The target was the 17 kDa surface antigen of Rickettsia bellii.

Target sequence: CQGPGGMNKQGSGTLIGGTAGALLGSQFGGGTGRLAAVGAGALLGAILGNQIGAGMDEQDRKLAELTSQRALEAAPSGSSVQWRNPDNGNYGTVTPSKAYKNNTGQYCREYTQTVVVGGKQQKAYGTACRQPDGQWQVVN

Starting antibody Fv, numbered sequentially along each chain: VH: QVQLVQSGAEVKKPGASVKVSCKAFGYNIEFNIIHWVRQAPGQGLEWVGWIYPLIGKTKYAQKFQGRVTMTRDTSISTAYMELSRLRSDDTAVYYCARVVIKGDGELMAVWGQGTMVTVSS VL: DIQMTQSPSSVSASVGDRVTIACRASQDISNRLNWYQQRPGKAPQLLIYAASNLQSGVPSRFSGSGSGTDFTLTINSLQPEDFATYYCQQYGSYPWTFGGGTKLEIK

Co-folded model of the target and the binder:
Amino acid sequence: CQGPGGMNKQGSGTLIGGTAGALLGSQFGGGTGRLAAVGAGALLGAILGNQIGAGMDEQDRKLAELTSQRALEAAPSGSSVQWRNPDNGNYGTVTPSKAYKNNTGQYCREYTQTVVVGGKQQKAYGTACRQPDGQWQVVN
Amino acid sequence: QVQLVQSGAEVKKPGASVKVSCKAFGYNIEFNIIHWVRQAPGQGLEWVGWIYPLIGKTKYAQKFQGRVTMTRDTSISTAYMELSRLRSDDTAVYYCARVVIKGDGELMAVWGQGTMVTVSS
Amino acid sequence: DIQMTQSPSSVSASVGDRVTIACRASQDISNRLNWYQQRPGKAPQLLIYAASNLQSGVPSRFSGSGSGTDFTLTINSLQPEDFATYYCQQYGSYPWTFGGGTKLEIK
Repeated sequence: CQGPGGMNKQGSGTLIGGTAGALLGSQFGGGTGRLAAVGAGALLGAILGNQIGAGMDEQDRKLAELTSQRALEAAPSGSSVQWRNPDNGNYGTVTPSKAYKNNTGQYCREYTQTVVVGGKQQKAYGTACRQPDGQWQVVN
Repeated sequence: QVQLVQSGAEVKKPGASVKVSCKAFGYNIEFNIIHWVRQAPGQGLEWVGWIYPLIGKTKYAQKFQGRVTMTRDTSISTAYMELSRLRSDDTAVYYCARVVIKGDGELMAVWGQGTMVTVSS
Repeated sequence: DIQMTQSPSSVSASVGDRVTIACRASQDISNRLNWYQQRPGKAPQLLIYAASNLQSGVPSRFSGSGSGTDFTLTINSLQPEDFATYYCQQYGSYPWTFGGGTKLEIK
């Protein structure tokens, strides 16, 4: 499934009342009070290196980056979070996987991104780790 | 489960303003475009406009341009619609709705319960 | 603006009947059409999206078809709870527009 995961799974498109707070805030604690500078955290690395992803305009990239930051921070594993550029109709998704801690104690998540530009789809994968200021940064 | 809960009914005089709230539960409102649709008593549905809460961008139907303002507060997962210079023909139930993308579908999948706004002298 | 013409404006039918509601767009909207049900005193609820896709939780007696300018909602084996008003809605261009509605009365 490309949307939220299967029926009744935690992190699926069906969220019970007990998880409402997790989607309104961080799953990982503090550091979400500052809005990140748009475009500074390049969570779009692999997608932008592809011909279809390189066709994203400035607003596409801003929406995708902001959505990816919020999904990594707040979305359950396997839940697909969408963005849409209302000016040109381009859209995409971000689907984080299960978080783990790295050798320095930072939370990290693998994630899948899709983008649809002019009706053509591209998929890419990344791994990002949460920084002390609450922003997620690509690691390679 | 995803829900949109709207503020209560309002009675206003012509010339006043009304601000209707739409609070999201079960997801963070910032991720989806929120549309506003109204329905006059005994009448059909009329699109008012949308807000994209993540970036604060809006689009309004021409009929409402200059009288409607849509805003949000993502910290409390709430969208707002304010309509000014009210007239008696603004009497309607006002709905907010969450839009999702499914393939080539763009759909108002979740609706608030509606807010009755009555404008009478 | 894209005009949406719905017919009939009302229909009276018995439980178990098959009911068909038509919706015509003033220009080609491909499959960019949704169907909603509105029960008295309630918000609209999505039934069908992108002309023919059944929304999760909607009974299989509902189906949608059509493309371009002509679209149909069909209710097979009408049930008492299907008393409602039905709206089509296009999302091919802004402003999004709705059909005038079809009021279904069950006798």

All structures and binding outcomes here were predicted by computer, not measured in the lab.

## Round 1: heavy F31Y and K57Y

Heavy F31 lay against target R70 and V81, and heavy K57 formed a salt bridge with target D87. Where F31Y and K57Y were made, predicted affinity fell steeply, and both were discarded. The model could not place the antibody reliably, and neither change could be blamed alone.

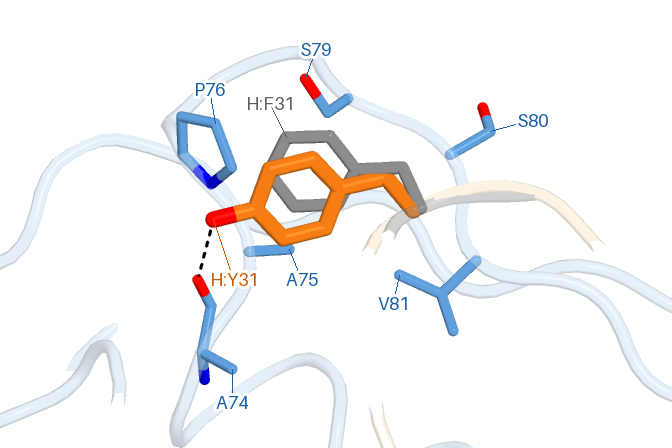
Heavy F31Y near target A74, A75 and V81, with the old binder laid onto the new pose, the old side chain gray, the new one orange and target residues blue. Only one of the repeated predictions is pictured each time, with dashes for its possible hydrogen bonds; the text follows the consensus of the predictions, so the two can differ.

## Round 2: heavy N28T

Heavy N28, in CDR-H1, touched target L24. Applied to the parent sequence, the best design so far, N28T was predicted to be binding-neutral and was not kept. Threonine met target G21 in a shifted pose, apparently an even trade.

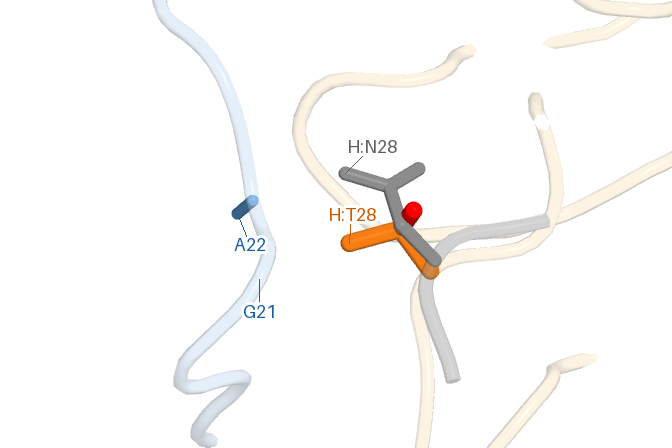
Heavy N28T beside target G21 and A22, with the old binder superposed.

## Round 3: heavy E106D

Heavy E106, in CDR-H3, rested against target R84 and paired with its charge. The computed verdict on E106D was improved binding, and it entered the parent sequence. Aspartate kept the salt bridge, while heavy I33 now packed against the arginine. The shorter acid may have let this target strand sit more comfortably.

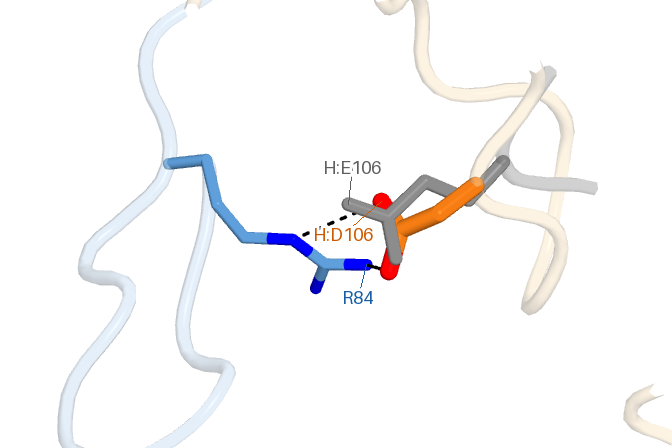
Heavy E106D beside target R84.

## Round 4: heavy E30Y and W50K

Heavy E30 made a salt bridge with target R70, and heavy W50 lay against target P86. Per the model, binding after E30Y and W50K moved sharply downward, so the parent sequence stood. No dependable pose emerged. Losing either the charge pair or the aromatic surface against proline could have been responsible.

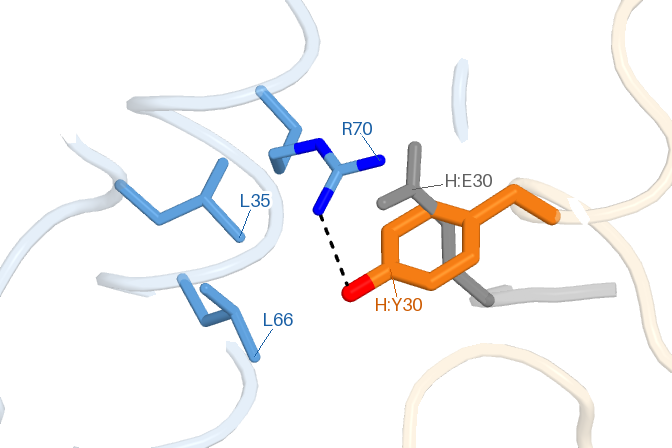
Heavy E30Y with target L35, L66 and R70.

## Round 5: heavy N28L and I33E

Heavy N28 now only grazed target L24 and R70, while heavy I33 contacted target R84 and P86. With N28L and I33E, the modelled hold tightened slightly, and both were carried forward. Leucine reached target L23, L24 and A74, and glutamate formed a salt bridge with target R84. Either the hydrophobic contact or the added charge pair might explain the gain.

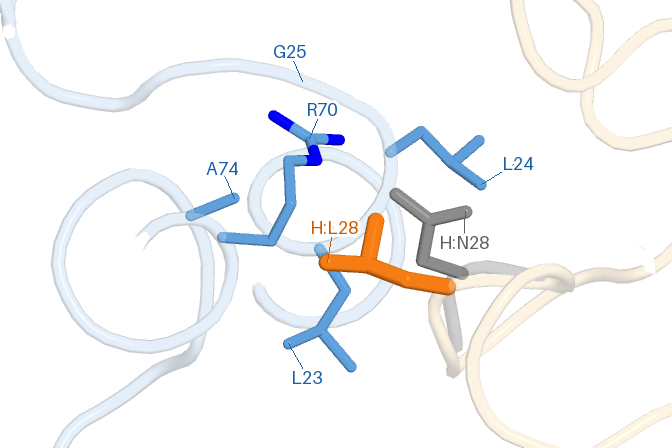
Heavy N28L among target L23, L24, R70 and A74, with the old binder superposed.

## Round 6: heavy I101V

Heavy I101, in CDR-H3, packed against target R84 and Y91, its backbone hydrogen-bonded to target Q82. With I101V, the antibody was predicted to grip about as well, and isoleucine stayed. Valine preserved those interactions, suggesting that the extra carbon was dispensable.

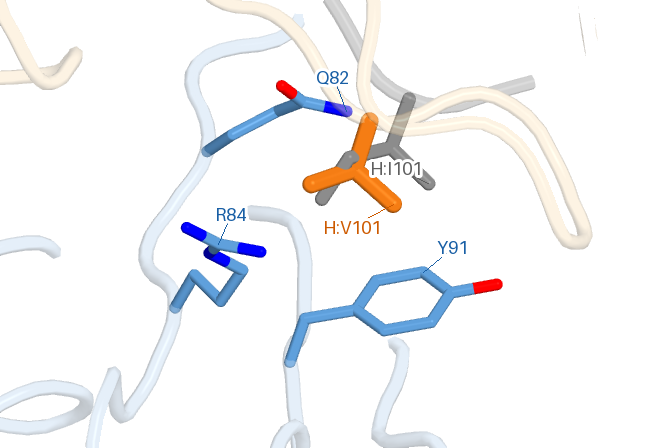
Heavy I101V against target Q82, R84 and Y91.

## Round 7: heavy I101L

Heavy I101L altered the branching of the same side chain over target R84 and Y91. Where it was made, predicted affinity was preserved, and the parent sequence remained. Leucine retained the packing and backbone bond and also leaned on target Q82. This strand surface seemed tolerant of different aliphatic shapes.

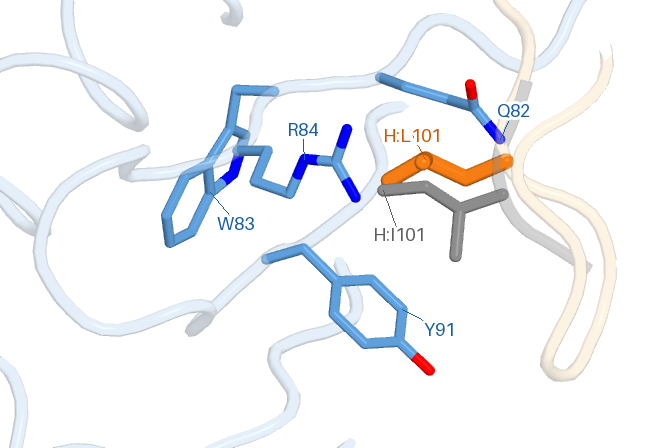
Heavy I101L against target Q82, W83, R84 and Y91.

## Round 8: heavy E33Y and L54V

Heavy E33 paired with target R84, and heavy L54 touched L66 on the target helix. Applied together, E33Y and L54V were neutral for computed binding, and neither was retained. Tyrosine hydrogen-bonded to the backbone of target R84 and touched target P86, perhaps offsetting the lost salt bridge. Valine still reached target L66.

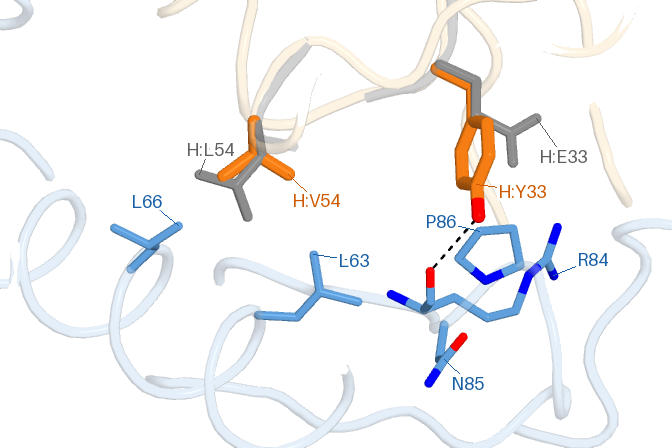
Heavy E33Y and L54V near target L63, L66, R84 and P86, with the old binder superposed.

## Round 9: heavy Y52Q and I101K

Heavy Y52, in CDR-H2, contacted target L63, R84 and P86 and hydrogen-bonded to the arginine's backbone. Heavy I101 lay over target R84 and Y91. The verdict on Y52Q with I101K was much worse predicted binding, and both were dropped. The pose was too uncertain to read, though removing a ring and putting lysine beside arginine were both plausible costs.

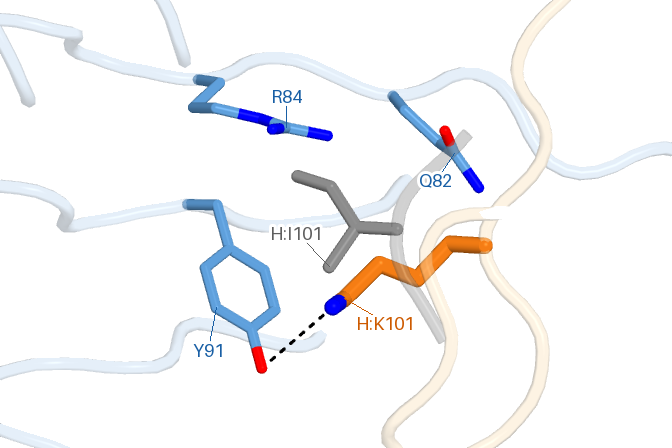
Heavy I101K near target Q82, R84 and Y91.

## Round 10: heavy Y52Q

Heavy Y52Q alone replaced the ring spanning target L63, R84 and P86. Per the model, binding moved downward from the parent sequence, so tyrosine stayed. Glutamine kept only the contact with target L63, suggesting that the ring's packing and hydrogen bond mattered. The milder loss implied that I101K had added harm in the previous round.

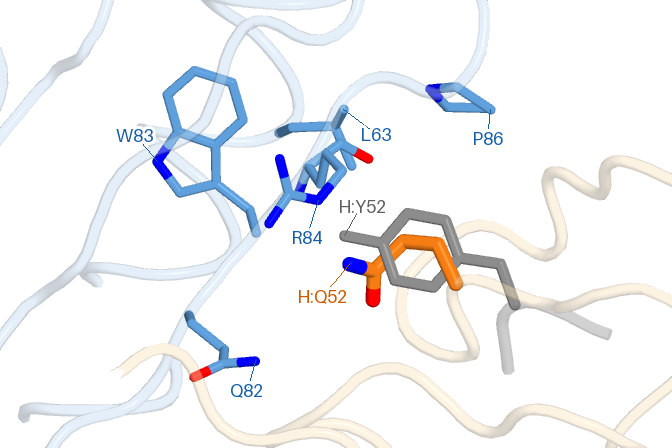
Heavy Y52Q with target L63, R84 and P86.

## Round 11: heavy A109D

Heavy A109, in CDR-H3, had no consistent contact with the target. With A109D, the predicted hold tightened slightly, and the change was kept. Aspartate found no regular target partner either. In the shifted pose, heavy L28 touched target R70 and heavy N32 lost a hydrogen bond to target Q82, but the contacts did not clearly explain the gain.

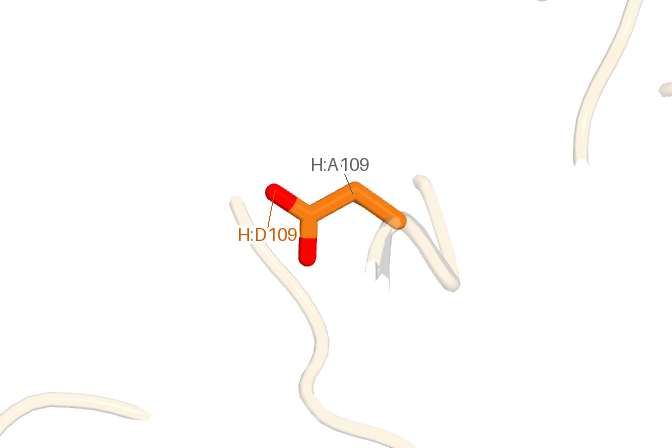
Heavy A109D, with no target residue near enough to draw.

## Round 12: heavy K57V

Heavy K57 lay along target P86 and paired with target D87. With K57V, the modelled grip was far worse, and lysine was retained. Valine touched target L63 and P86 but could not form the salt bridge, and the pose shifted. Losing that charge pair was the likely cause, consistent with round 1, which also removed the lysine.

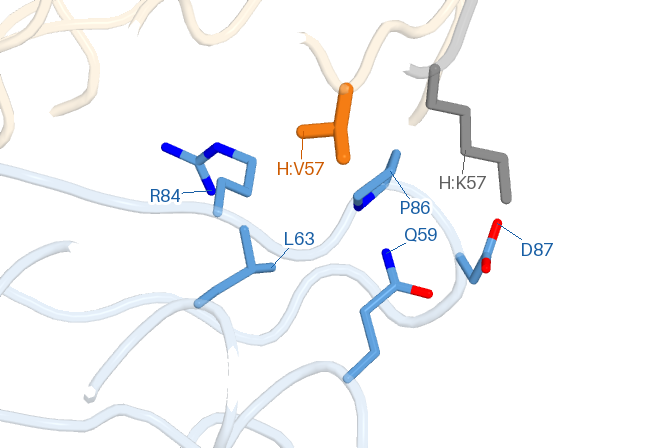
Heavy K57V near target L63, P86 and D87.

## Round 13: heavy L28D and I101L

Heavy L28 touched target L24, R70 and A74, and heavy I101 touched target Q82, R84 and Y91. Where L28D and I101L were made, expected affinity dropped sharply, and neither was kept. Heavy L101 held the same contacts, whereas aspartate paired with target R34 and R70 and made a backbone bond to target S12. Since I101L had been neutral in an earlier parent sequence, suspicion fell on L28D, whose salt bridges apparently could not replace hydrophobic packing.

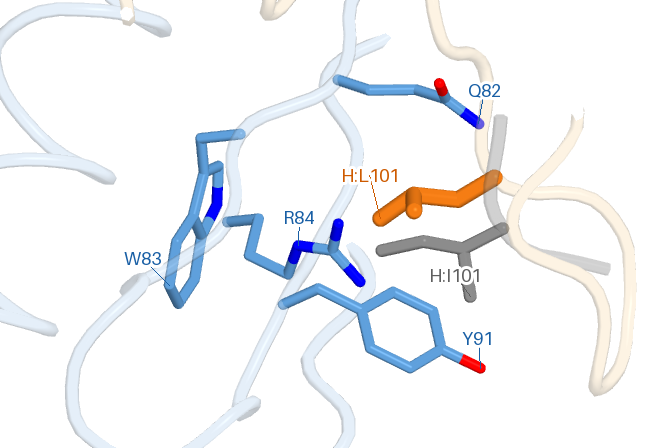
Heavy I101L beside target Q82, W83, R84 and Y91.

## Round 14: heavy L28Y and D106E

Heavy L28 again started against target L24, R70 and A74, with heavy D106 paired to target R84. Applied to the parent sequence, L28Y and D106E disfavored predicted binding and were set aside. Tyrosine contacted target G25, A74 and an N-terminal stretch including M7 and K9, while glutamate kept the salt bridge. Undoing round 3 may have caused the loss, leaving tyrosine's own effect unresolved.

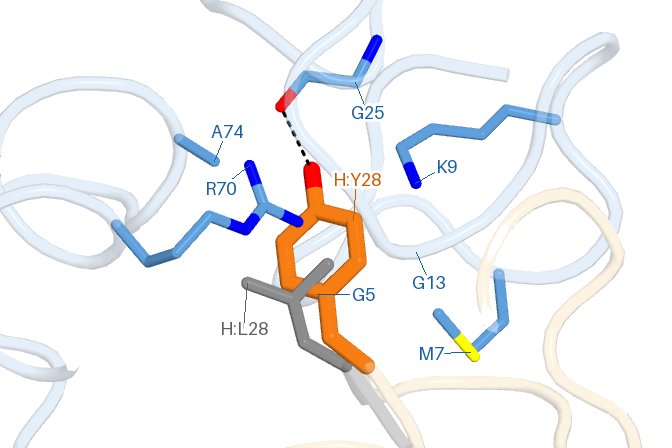
Heavy L28Y among target M7, K9, G25 and A74, with the old binder superposed.

## Round 15: heavy G103D and G105A

The backbone of heavy G103 hydrogen-bonded to target Y91, while heavy G105 had no lasting target contact. The computed verdict on G103D with G105A was slightly improved binding, and both were adopted. Neither new residue engaged the target consistently, but heavy D104 now hydrogen-bonded to target Y91. Replacing flexible glycines may have steadied CDR-H3, though their separate contributions were unknown.

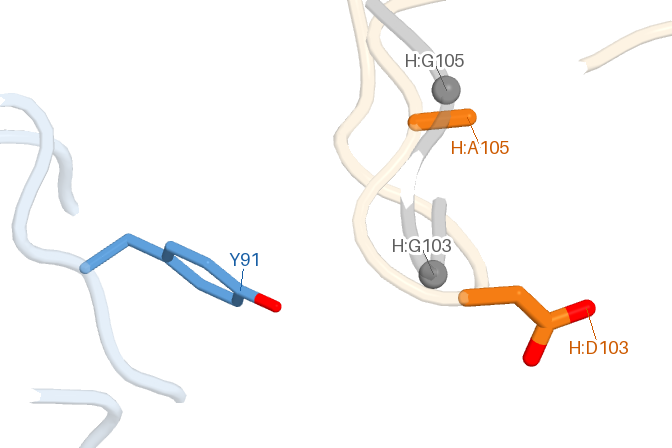
Heavy G103D and G105A near target Y91.

## The resulting design

The best design carried heavy N28L, I33E, G103D, G105A, E106D and A109D, and was predicted to bind far better than the start, with a confidently modelled interface.

Final sequence: VH: QVQLVQSGAEVKKPGASVKVSCKAFGYLIEFNEIHWVRQAPGQGLEWVGWIYPLIGKTKYAQKFQGRVTMTRDTSISTAYMELSRLRSDDTAVYYCARVVIKDDADLMDVWGQGTMVTVSS VL: DIQMTQSPSSVSASVGDRVTIACRASQDISNRLNWYQQRPGKAPQLLIYAASNLQSGVPSRFSGSGSGTDFTLTINSLQPEDFATYYCQQYGSYPWTFGGGTKLEIK

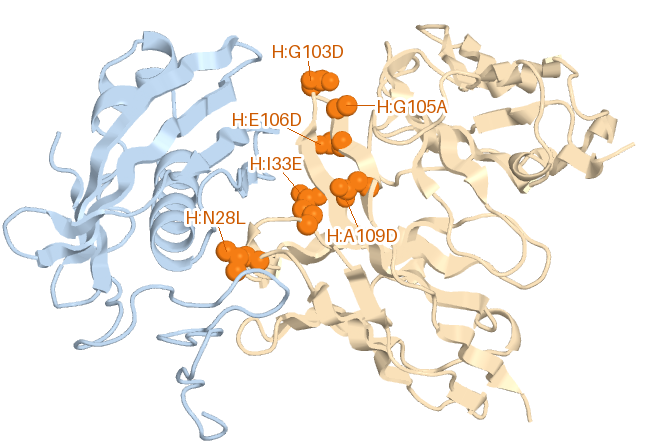
The whole final complex, with the target pale blue, the antibody pale orange and side chains that differ from the start as orange spheres.

The predictions favored a heavy chain that matched the target's charges: lysine at heavy 57 for target D87, and aspartate rather than glutamate at heavy 106 for target R84. Heavy E30 against target R70 and heavy W50 against target P86 looked worth keeping, although they were only changed together.

Around those charges, the model preferred tyrosine at heavy 52, spanning target L63 and P86 and bonding to the backbone of target R84. Heavy F31, L54 and I55 covered the target helix. Heavy 101 accepted isoleucine, valine or leucine over target R84 and Y91, and leucine appeared to suit heavy 28, near target L23 and A74.

The clearest things to avoid were valine at heavy 57 and glutamine at heavy 52. Paired changes also argued against aspartate at heavy 28 and lysine at heavy 101. New contacts with the target's N-terminal stretch were a poor guide, as they never accompanied a predicted gain.